Designing a nanobody against a DUF2621 family protein

The starting design is a 116-residue nanobody set against a DUF2621 family protein from unclassified Chloroflexota, possibly just one domain of that protein. All structures and binding outcomes here are computed estimates, and none has been measured.

Target sequence: MSEEGRSMEWDQGAERVMSALTGMVPSTLRPLAEAAAREESEAVAADRGAASVAADDVVRGWIRTTPLEQRNGLVEVIDDLGFDPELFADDLQSDEGWSEEGTRG

Starting nanobody: EVKLVESGGGLVQPGGSLRLSCAASGSIDSLLVIGWYRQTPGKQRDLVADIFRRGIANYGDSVKGRFTISRDNTKNTVYLQMNSLKPEDTAVYYCYGLTIDDEEYWGQGTQVTVSS

Predicted structure:
Amino acid sequence: MSEEGRSMEWDQGAERVMSALTGMVPSTLRPLAEAAAREESEAVAADRGAASVAADDVVRGWIRTTPLEQRNGLVEVIDDLGFDPELFADDLQSDEGWSEEGTRG
Amino acid sequence: EVKLVESGGGLVQPGGSLRLSCAASGSIDSLLVIGWYRQTPGKQRDLVADIFRRGIANYGDSVKGRFTISRDNTKNTVYLQMNSLKPEDTAVYYCYGLTIDDEEYWGQGTQVTVSS
Repeated sequence: MSEEGRSMEWDQGAERVMSALTGMVPSTLRPLAEAAAREESEAVAADRGAASVAADDVVRGWIRTTPLEQRNGLVEVIDDLGFDPELFADDLQSDEGWSEEGTRG
Repeated sequence: EVKLVESGGGLVQPGGSLRLSCAASGSIDSLLVIGWYRQTPGKQRDLVADIFRRGIANYGDSVKGRFTISRDNTKNTVYLQMNSLKPEDTAVYYCYGLTIDDEEYWGQGTQVTVSS
């Protein structure tokens, strides 16, 4: 709050995917879900060194905000958006907070 | 390459209905999303509705419950059914497509006028 963040630019595809995903959330929960997912999507893009958030960064960010036991339901959503769910298999199985793939890879 | 052609606009009374069509030429499979924006004079284009390749649809708040977007994969066409039309729905309606590679395609627009 005191440190205003520099917003990353978002690709149009990223904005459309975010809108579609938030549209699936009950309207009373949408602002919180969107804020959390935007933050995670920007972190995903930043971790790969990107200057802007791409559509697949949003899919990964959304997965990060989803409890592990609920992620299996996202496979169908990802497919319904037109993405290949296999590209997100590691994200869907990841146990946030202790993953060592980036450091050991 | 995708070319988008709208049809179905016109003059209608308040409370009436119209159905817009957007025929796509070329491969629609390259489109992540296709749908409709509208613009009134002096304002920015606003999302009306769009639909993803596998059928997930999105709507602007002002049209939710009144408008329905759908696609006919056999005709490579997207439809916007507009019910309970109001004067504030008066605008130029543009078909819009976006590829996975973030390439934009716009139709030329069709006028919808809701007036007595």

Numbering runs sequentially along each chain rather than following an antibody scheme. From the nanobody's CDR2 loop, Asp50 forms a salt bridge with target Arg16, while Phe52 lies against the target's helical residues Arg16, Val17, Ala20 and Leu81. Nanobody Arg53, Arg54 and Ile56 cover target Met24 and the stretch from Asp79 to Gly82. In CDR1, Leu32 meets target Phe83. In CDR3, Tyr96, Leu98 and Asp102 gather around target Gln12.

Every substitution is in the nanobody. Each variant is built from, and compared with, the incumbent, meaning the best design so far.

What happens on changing valine 33 to isoleucine, isoleucine 56 to threonine, asparagine 58 to isoleucine and aspartate 102 to serine?

Result: Predicted affinity falls sharply, and no reliable complex emerges. In the incumbent, Ile56 rests against target Met24, Asp80 and Leu81, and Asp102 hydrogen-bonds to the backbone of target Gln12 and Gly13. Threonine offers less nonpolar surface and serine has no charge. Either could matter, but four simultaneous substitutions leave the cause open.

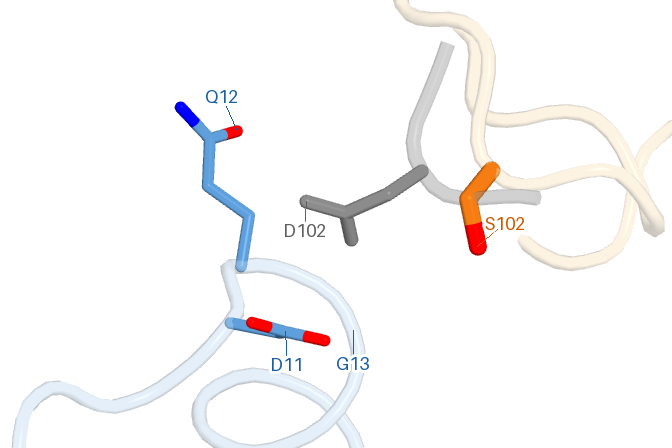
Aspartate 102 to serine, overlaid on the earlier pose, with the old side chain gray, the new one orange and target Asp11, Gln12 and Gly13 blue. Here and below, any dashes link polar atoms that lie close in one sampled model; the text goes by what most predictions agree on, which may be fewer bonds.

What does aspartate 102 to tyrosine do alone?

Result: The fall in predicted affinity is large, with no dependable pose. Asp102 sits at the start of a target helix, where exposed backbone NH groups typically welcome a carboxylate. A bulky, neutral ring probably cannot fill that role, even though it removes the like-charge pairing with target Asp11.

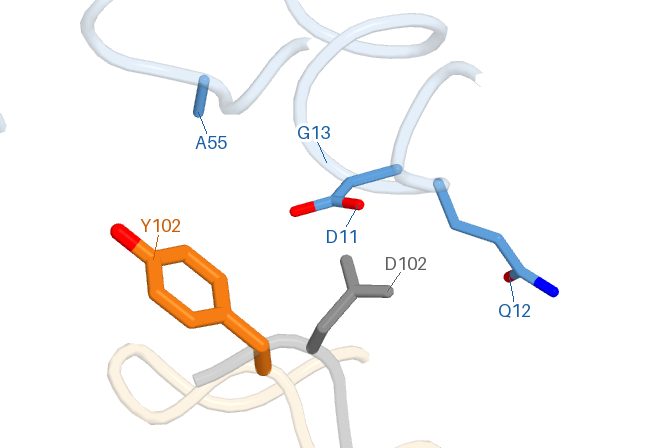
Aspartate 102 to tyrosine, overlaid on the earlier pose, with target Asp11, Gln12, Gly13 and Ala55.

How does the design respond to valine 33 to glutamate, phenylalanine 52 to valine and glutamate 104 to threonine?

Result: Predicted affinity drops steeply, and the nanobody cannot be placed with confidence. Val33 and Glu104 only graze the target, whereas Phe52 spans the patch from target Arg16 to Leu81. Losing that ring is a plausible cause, though this variant does not isolate it.

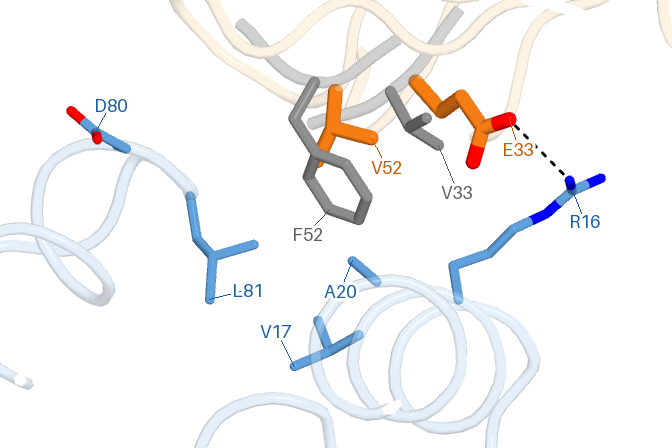
Phenylalanine 52 to valine and valine 33 to glutamate, with target Arg16, Val17, Ala20, Asp80 and Leu81.

What follows from arginine 53 to lysine, in CDR2?

Result: Predicted affinity is about unchanged, so the incumbent stays. Lysine still touches target Gly82 but loses arginine's hydrogen bond to its backbone. Meanwhile, nanobody Arg54 gains a backbone-to-backbone hydrogen bond with target Asp80, which may compensate.

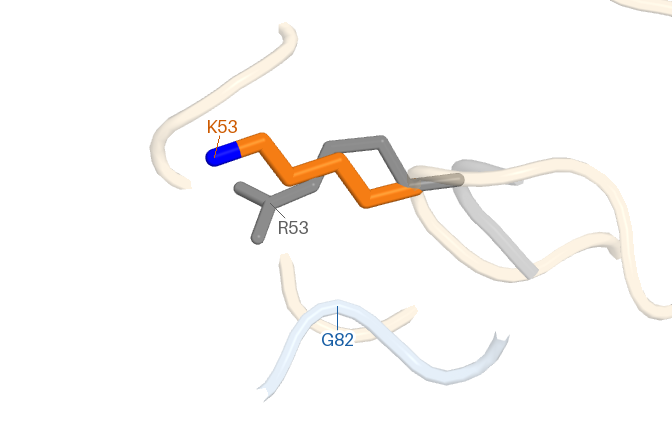
Arginine 53 to lysine, with target Gly82.

And phenylalanine 52 to tyrosine?

Result: Predicted affinity falls a long way, leaving no trustworthy pose. Tyrosine adds only a hydroxyl to a ring that lies among target Val17, Ala20 and Leu81. This largely nonpolar site may lack both the room and a hydrogen-bonding partner for it.

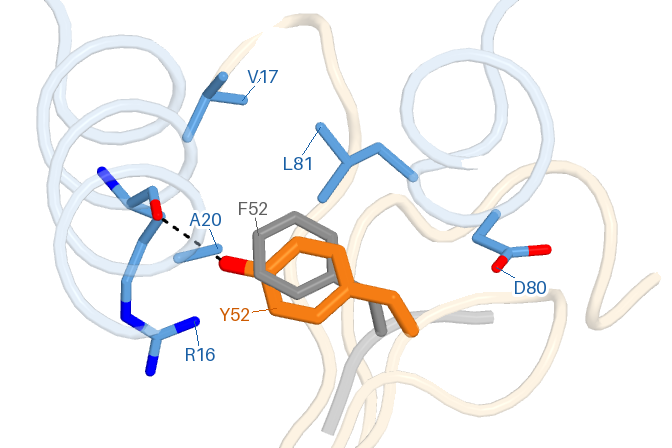
Phenylalanine 52 to tyrosine, with target Arg16, Val17, Ala20, Asp80 and Leu81.

What comes of combining aspartate 50 to glycine, arginine 53 to lysine, leucine 98 to aspartate and glutamate 104 to serine?

Result: There is a large fall in predicted affinity, and the complex is left uncertain. Glycine cannot make Asp50's salt bridge with target Arg16, and aspartate puts a charge where Leu98 leans on target Gln12. Both are likelier causes than Lys53, which is tolerated alone.

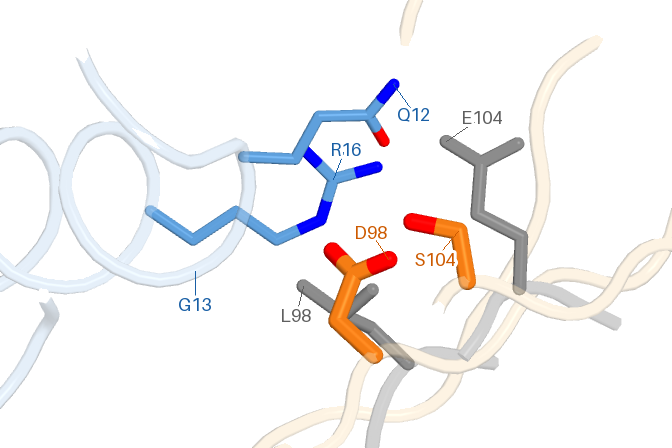
Leucine 98 to aspartate and glutamate 104 to serine, with target Gln12, Gly13 and Arg16.

How does a variant with leucine 32 to proline, phenylalanine 52 to lysine and arginine 54 to phenylalanine compare?

Result: Its predicted affinity is far lower, with no convincing placement. Proline could distort CDR1 where Leu32 meets target Phe83. Lysine brings a positive charge beside target Arg16, and phenylalanine removes one beside target Asp79 and Asp80. Any of these could contribute.

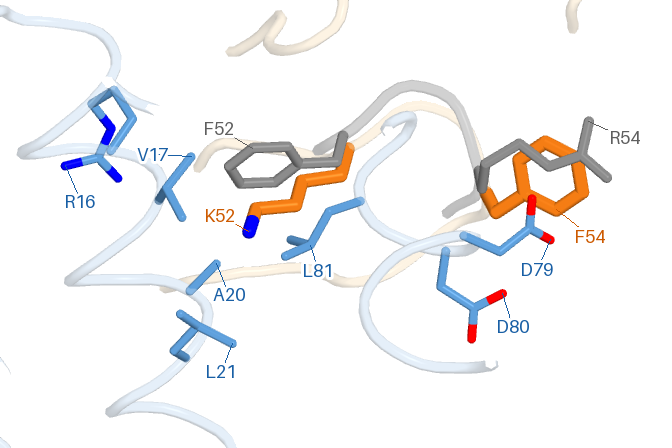
Arginine 54 to phenylalanine and phenylalanine 52 to lysine, overlaid on the earlier pose, with target Arg16, Val17, Ala20, Leu21, Asp79, Asp80 and Leu81.

What is the effect of glutamate 104 to leucine, in CDR3?

Result: Predicted affinity rises, and this variant becomes the incumbent. Both side chains only brush target Gln12, and nanobody Tyr96 loses its hydrogen bond to that residue, so the contacts do not explain the gain. Shedding a negative charge may help against an acidic target, although threonine and serine here do not rescue their own variants.

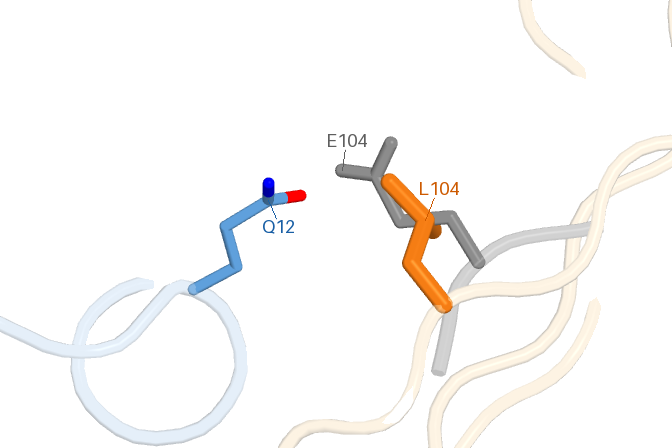
Glutamate 104 to leucine, with target Gln12.

What about phenylalanine 52 to tryptophan, asparagine 58 to aspartate and tyrosine 96 to arginine?

Result: Predicted affinity falls heavily, and no pose is credible. Tryptophan may be too large for the site Phe52 fills. Aspartate adds a charge where Asn58 touches target Ala20, and arginine could repel target Arg16, which Tyr96 skims in the incumbent. Their effects cannot be separated.

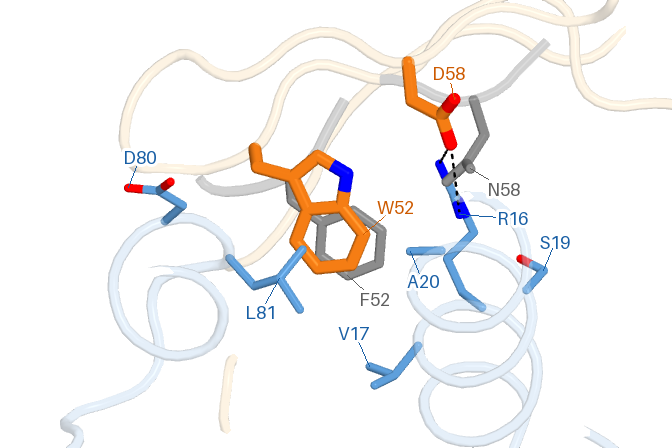
Phenylalanine 52 to tryptophan and asparagine 58 to aspartate, with target Arg16, Val17, Ser19, Ala20, Asp80 and Leu81.

Where do arginine 53 to lysine, asparagine 58 to glutamine and leucine 98 to isoleucine lead?

Result: Predicted affinity rises, and all three carry forward. Where Asn58 simply rests on target Ala20, the longer Gln58 hydrogen-bonds to target Ser19 and to the backbone of Arg16 and Ala20. Ile98 adds target Gly13 to its contact with Gln12, and nanobody framework residue Tyr37 gains a hydrogen bond to Gln12. Lys53 again gives up the hydrogen bond to target Gly82. Glutamine's reach is an appealing explanation, but the gain belongs to the set.

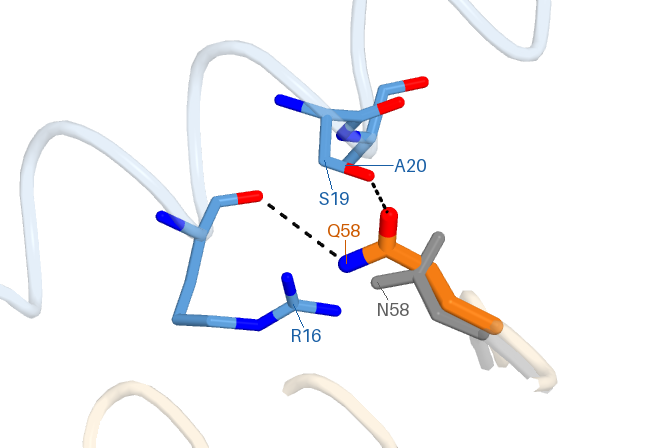
Asparagine 58 to glutamine, with target Arg16, Ser19 and Ala20.

How does isoleucine 100 to valine fare, in CDR3?

Result: Predicted affinity holds roughly level, and the substitution is not kept. The shorter valine loses Ile100's steady contact with target Phe83, while nanobody Val33 settles against target Arg16. Either the lost contact matters little or the new one offsets it.

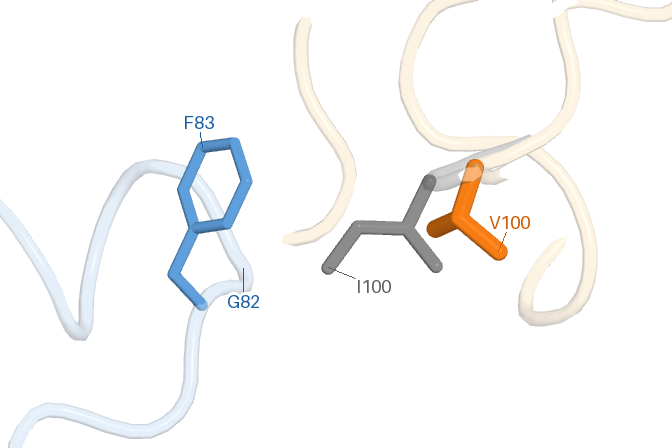
Isoleucine 100 to valine, with target Gly82 and Phe83.

What happens with leucine 32 to serine, glutamine 58 to methionine and isoleucine 98 to serine?

Result: A steep fall in predicted affinity leaves the binding mode unresolved. Methionine lacks the amide that Gln58 uses to bond along the target helix. The serines also remove nonpolar surface facing target Phe83, Gln12 and Gly13, so the loss may be shared.

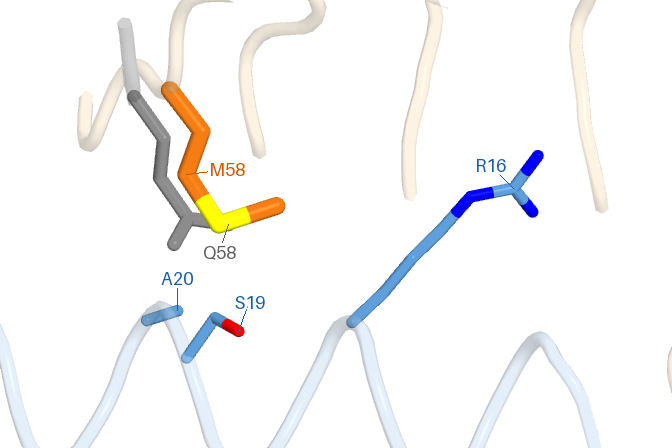
Glutamine 58 to methionine, with target Arg16, Ser19 and Ala20.

What does aspartate 50 to serine do alone?

Result: Predicted affinity falls greatly, and no reliable pose remains. Serine is short and neutral, so it cannot replace the salt bridge to target Arg16. With nothing else altered, this is good evidence that the charge pair anchors the modelled interface.

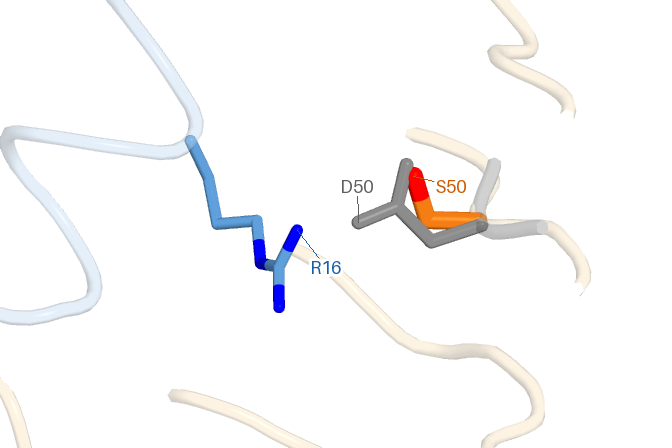
Aspartate 50 to serine, with target Arg16.

And aspartate 29 to asparagine, in CDR1?

Result: Predicted affinity hardly moves, and the incumbent stands. Neither side chain makes lasting contact with the target, which probably explains why removing this charge matters little. Nanobody Tyr37 loses its hydrogen bond to target Gln12 without evident cost.

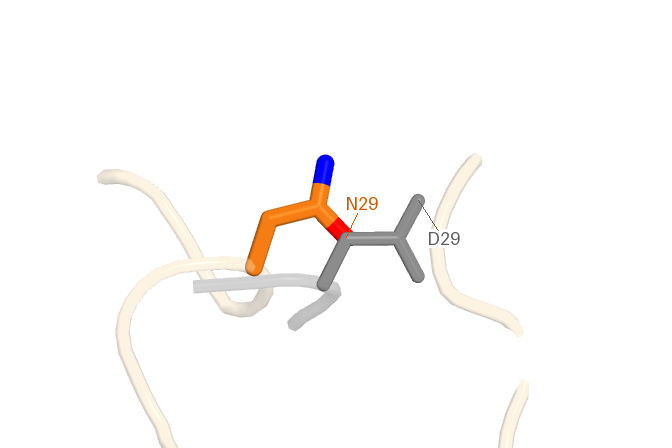
Aspartate 29 to asparagine, with no target residue near enough to draw.

What comes of leucine 31 to phenylalanine, isoleucine 98 to valine, aspartate 101 to arginine and aspartate 102 to glutamate?

Result: Predicted affinity rises, giving a new incumbent with all four. In the previous incumbent, Asp102 hydrogen-bonds to the target backbone only at Gly13. Glu102 reaches the backbone of Gly13, Ala14 and Ala55 and touches Ala54, while remaining near target Asp11. A longer carboxylate may cap the helix better, though it is not tested alone.

Val98 keeps target Gln12 but loses Gly13, and nanobody Val33 gains contact with target Arg16. Positions 31 and 101 make no steady contact before or after, although Arg101 could help through long-range attraction to the acidic target.

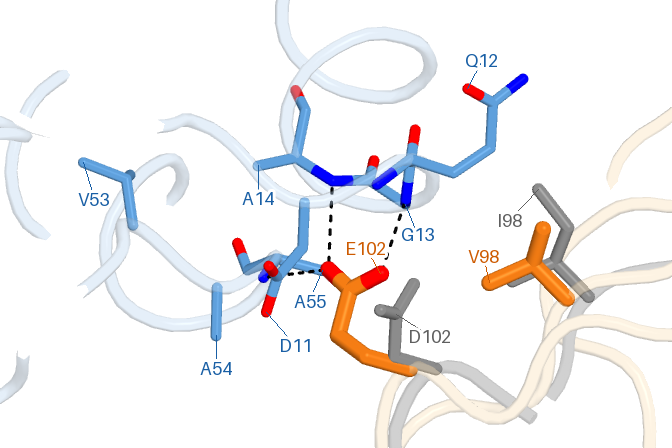
Aspartate 102 to glutamate and isoleucine 98 to valine, with target Asp11, Gln12, Gly13, Ala14, Val53, Ala54 and Ala55.

How does the design respond to aspartate 50 to tyrosine, glutamine 58 to methionine, tyrosine 96 to alanine and glutamate 102 to lysine?

Result: Predicted affinity falls sharply, with no dependable complex. The variant removes the groups that form the salt bridge to target Arg16, bond to target Ser19 and rest against target Gln12. Lysine might attract target Asp11, but it cannot accept backbone hydrogen bonds as Glu102 does. No single substitution can be blamed.

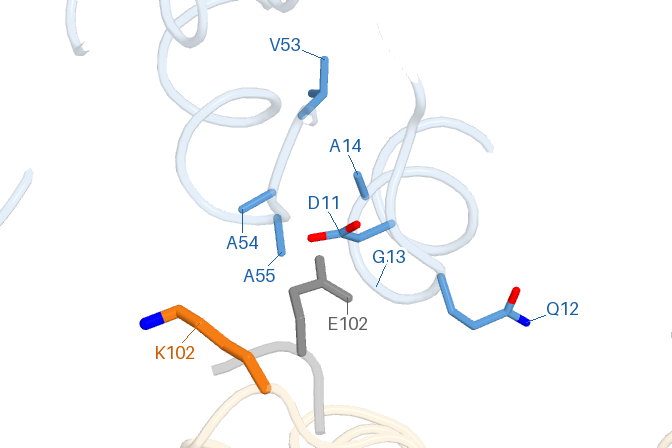
Glutamate 102 to lysine, overlaid on the earlier pose, with target Asp11, Gln12, Gly13, Ala14, Val53, Ala54 and Ala55.

The best design overall differs from the start by carrying Phe31, Lys53, Gln58, Val98, Arg101, Glu102 and Leu104. Its predicted affinity is far higher, and its interface is modelled with confidence.

Final nanobody: EVKLVESGGGLVQPGGSLRLSCAASGSIDSFLVIGWYRQTPGKQRDLVADIFKRGIAQYGDSVKGRFTISRDNTKNTVYLQMNSLKPEDTAVYYCYGVTIREELYWGQGTQVTVSS

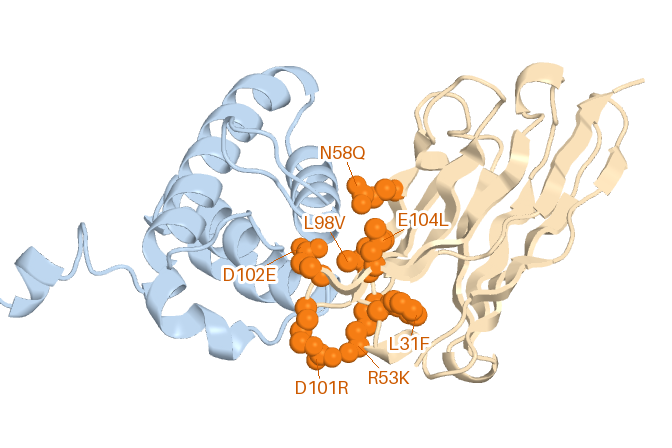
The whole final complex, with the target pale blue, the nanobody pale orange and the side chains that differ from the start as orange spheres.

Against this target, the predictions most clearly favor three nanobody features: aspartate at 50 to pair with target Arg16, phenylalanine at 52 for the patch around target Val17, Ala20 and Leu81, and a carboxylate at 102 to meet the backbone near target Gly13. A single substitution at any of these can undo the predicted complex. Leucine is favored over glutamate at 104, for reasons that remain unclear.

On the weaker evidence of combined substitutions, the predictions favor glutamate at 102, glutamine at 58 beside target Ser19, and a branched nonpolar side chain at 98 against target Gln12. The best design also retains Leu32, Ile56, Tyr96 and Arg54, the last now forming a salt bridge with target Asp79. Positions 29, 53 and 100 tolerate the conservative changes tried. The predictions argue against removing the negative charge at 50 or 102, even with target Asp11 close to the latter, and against replacing Phe52, even with another aromatic residue.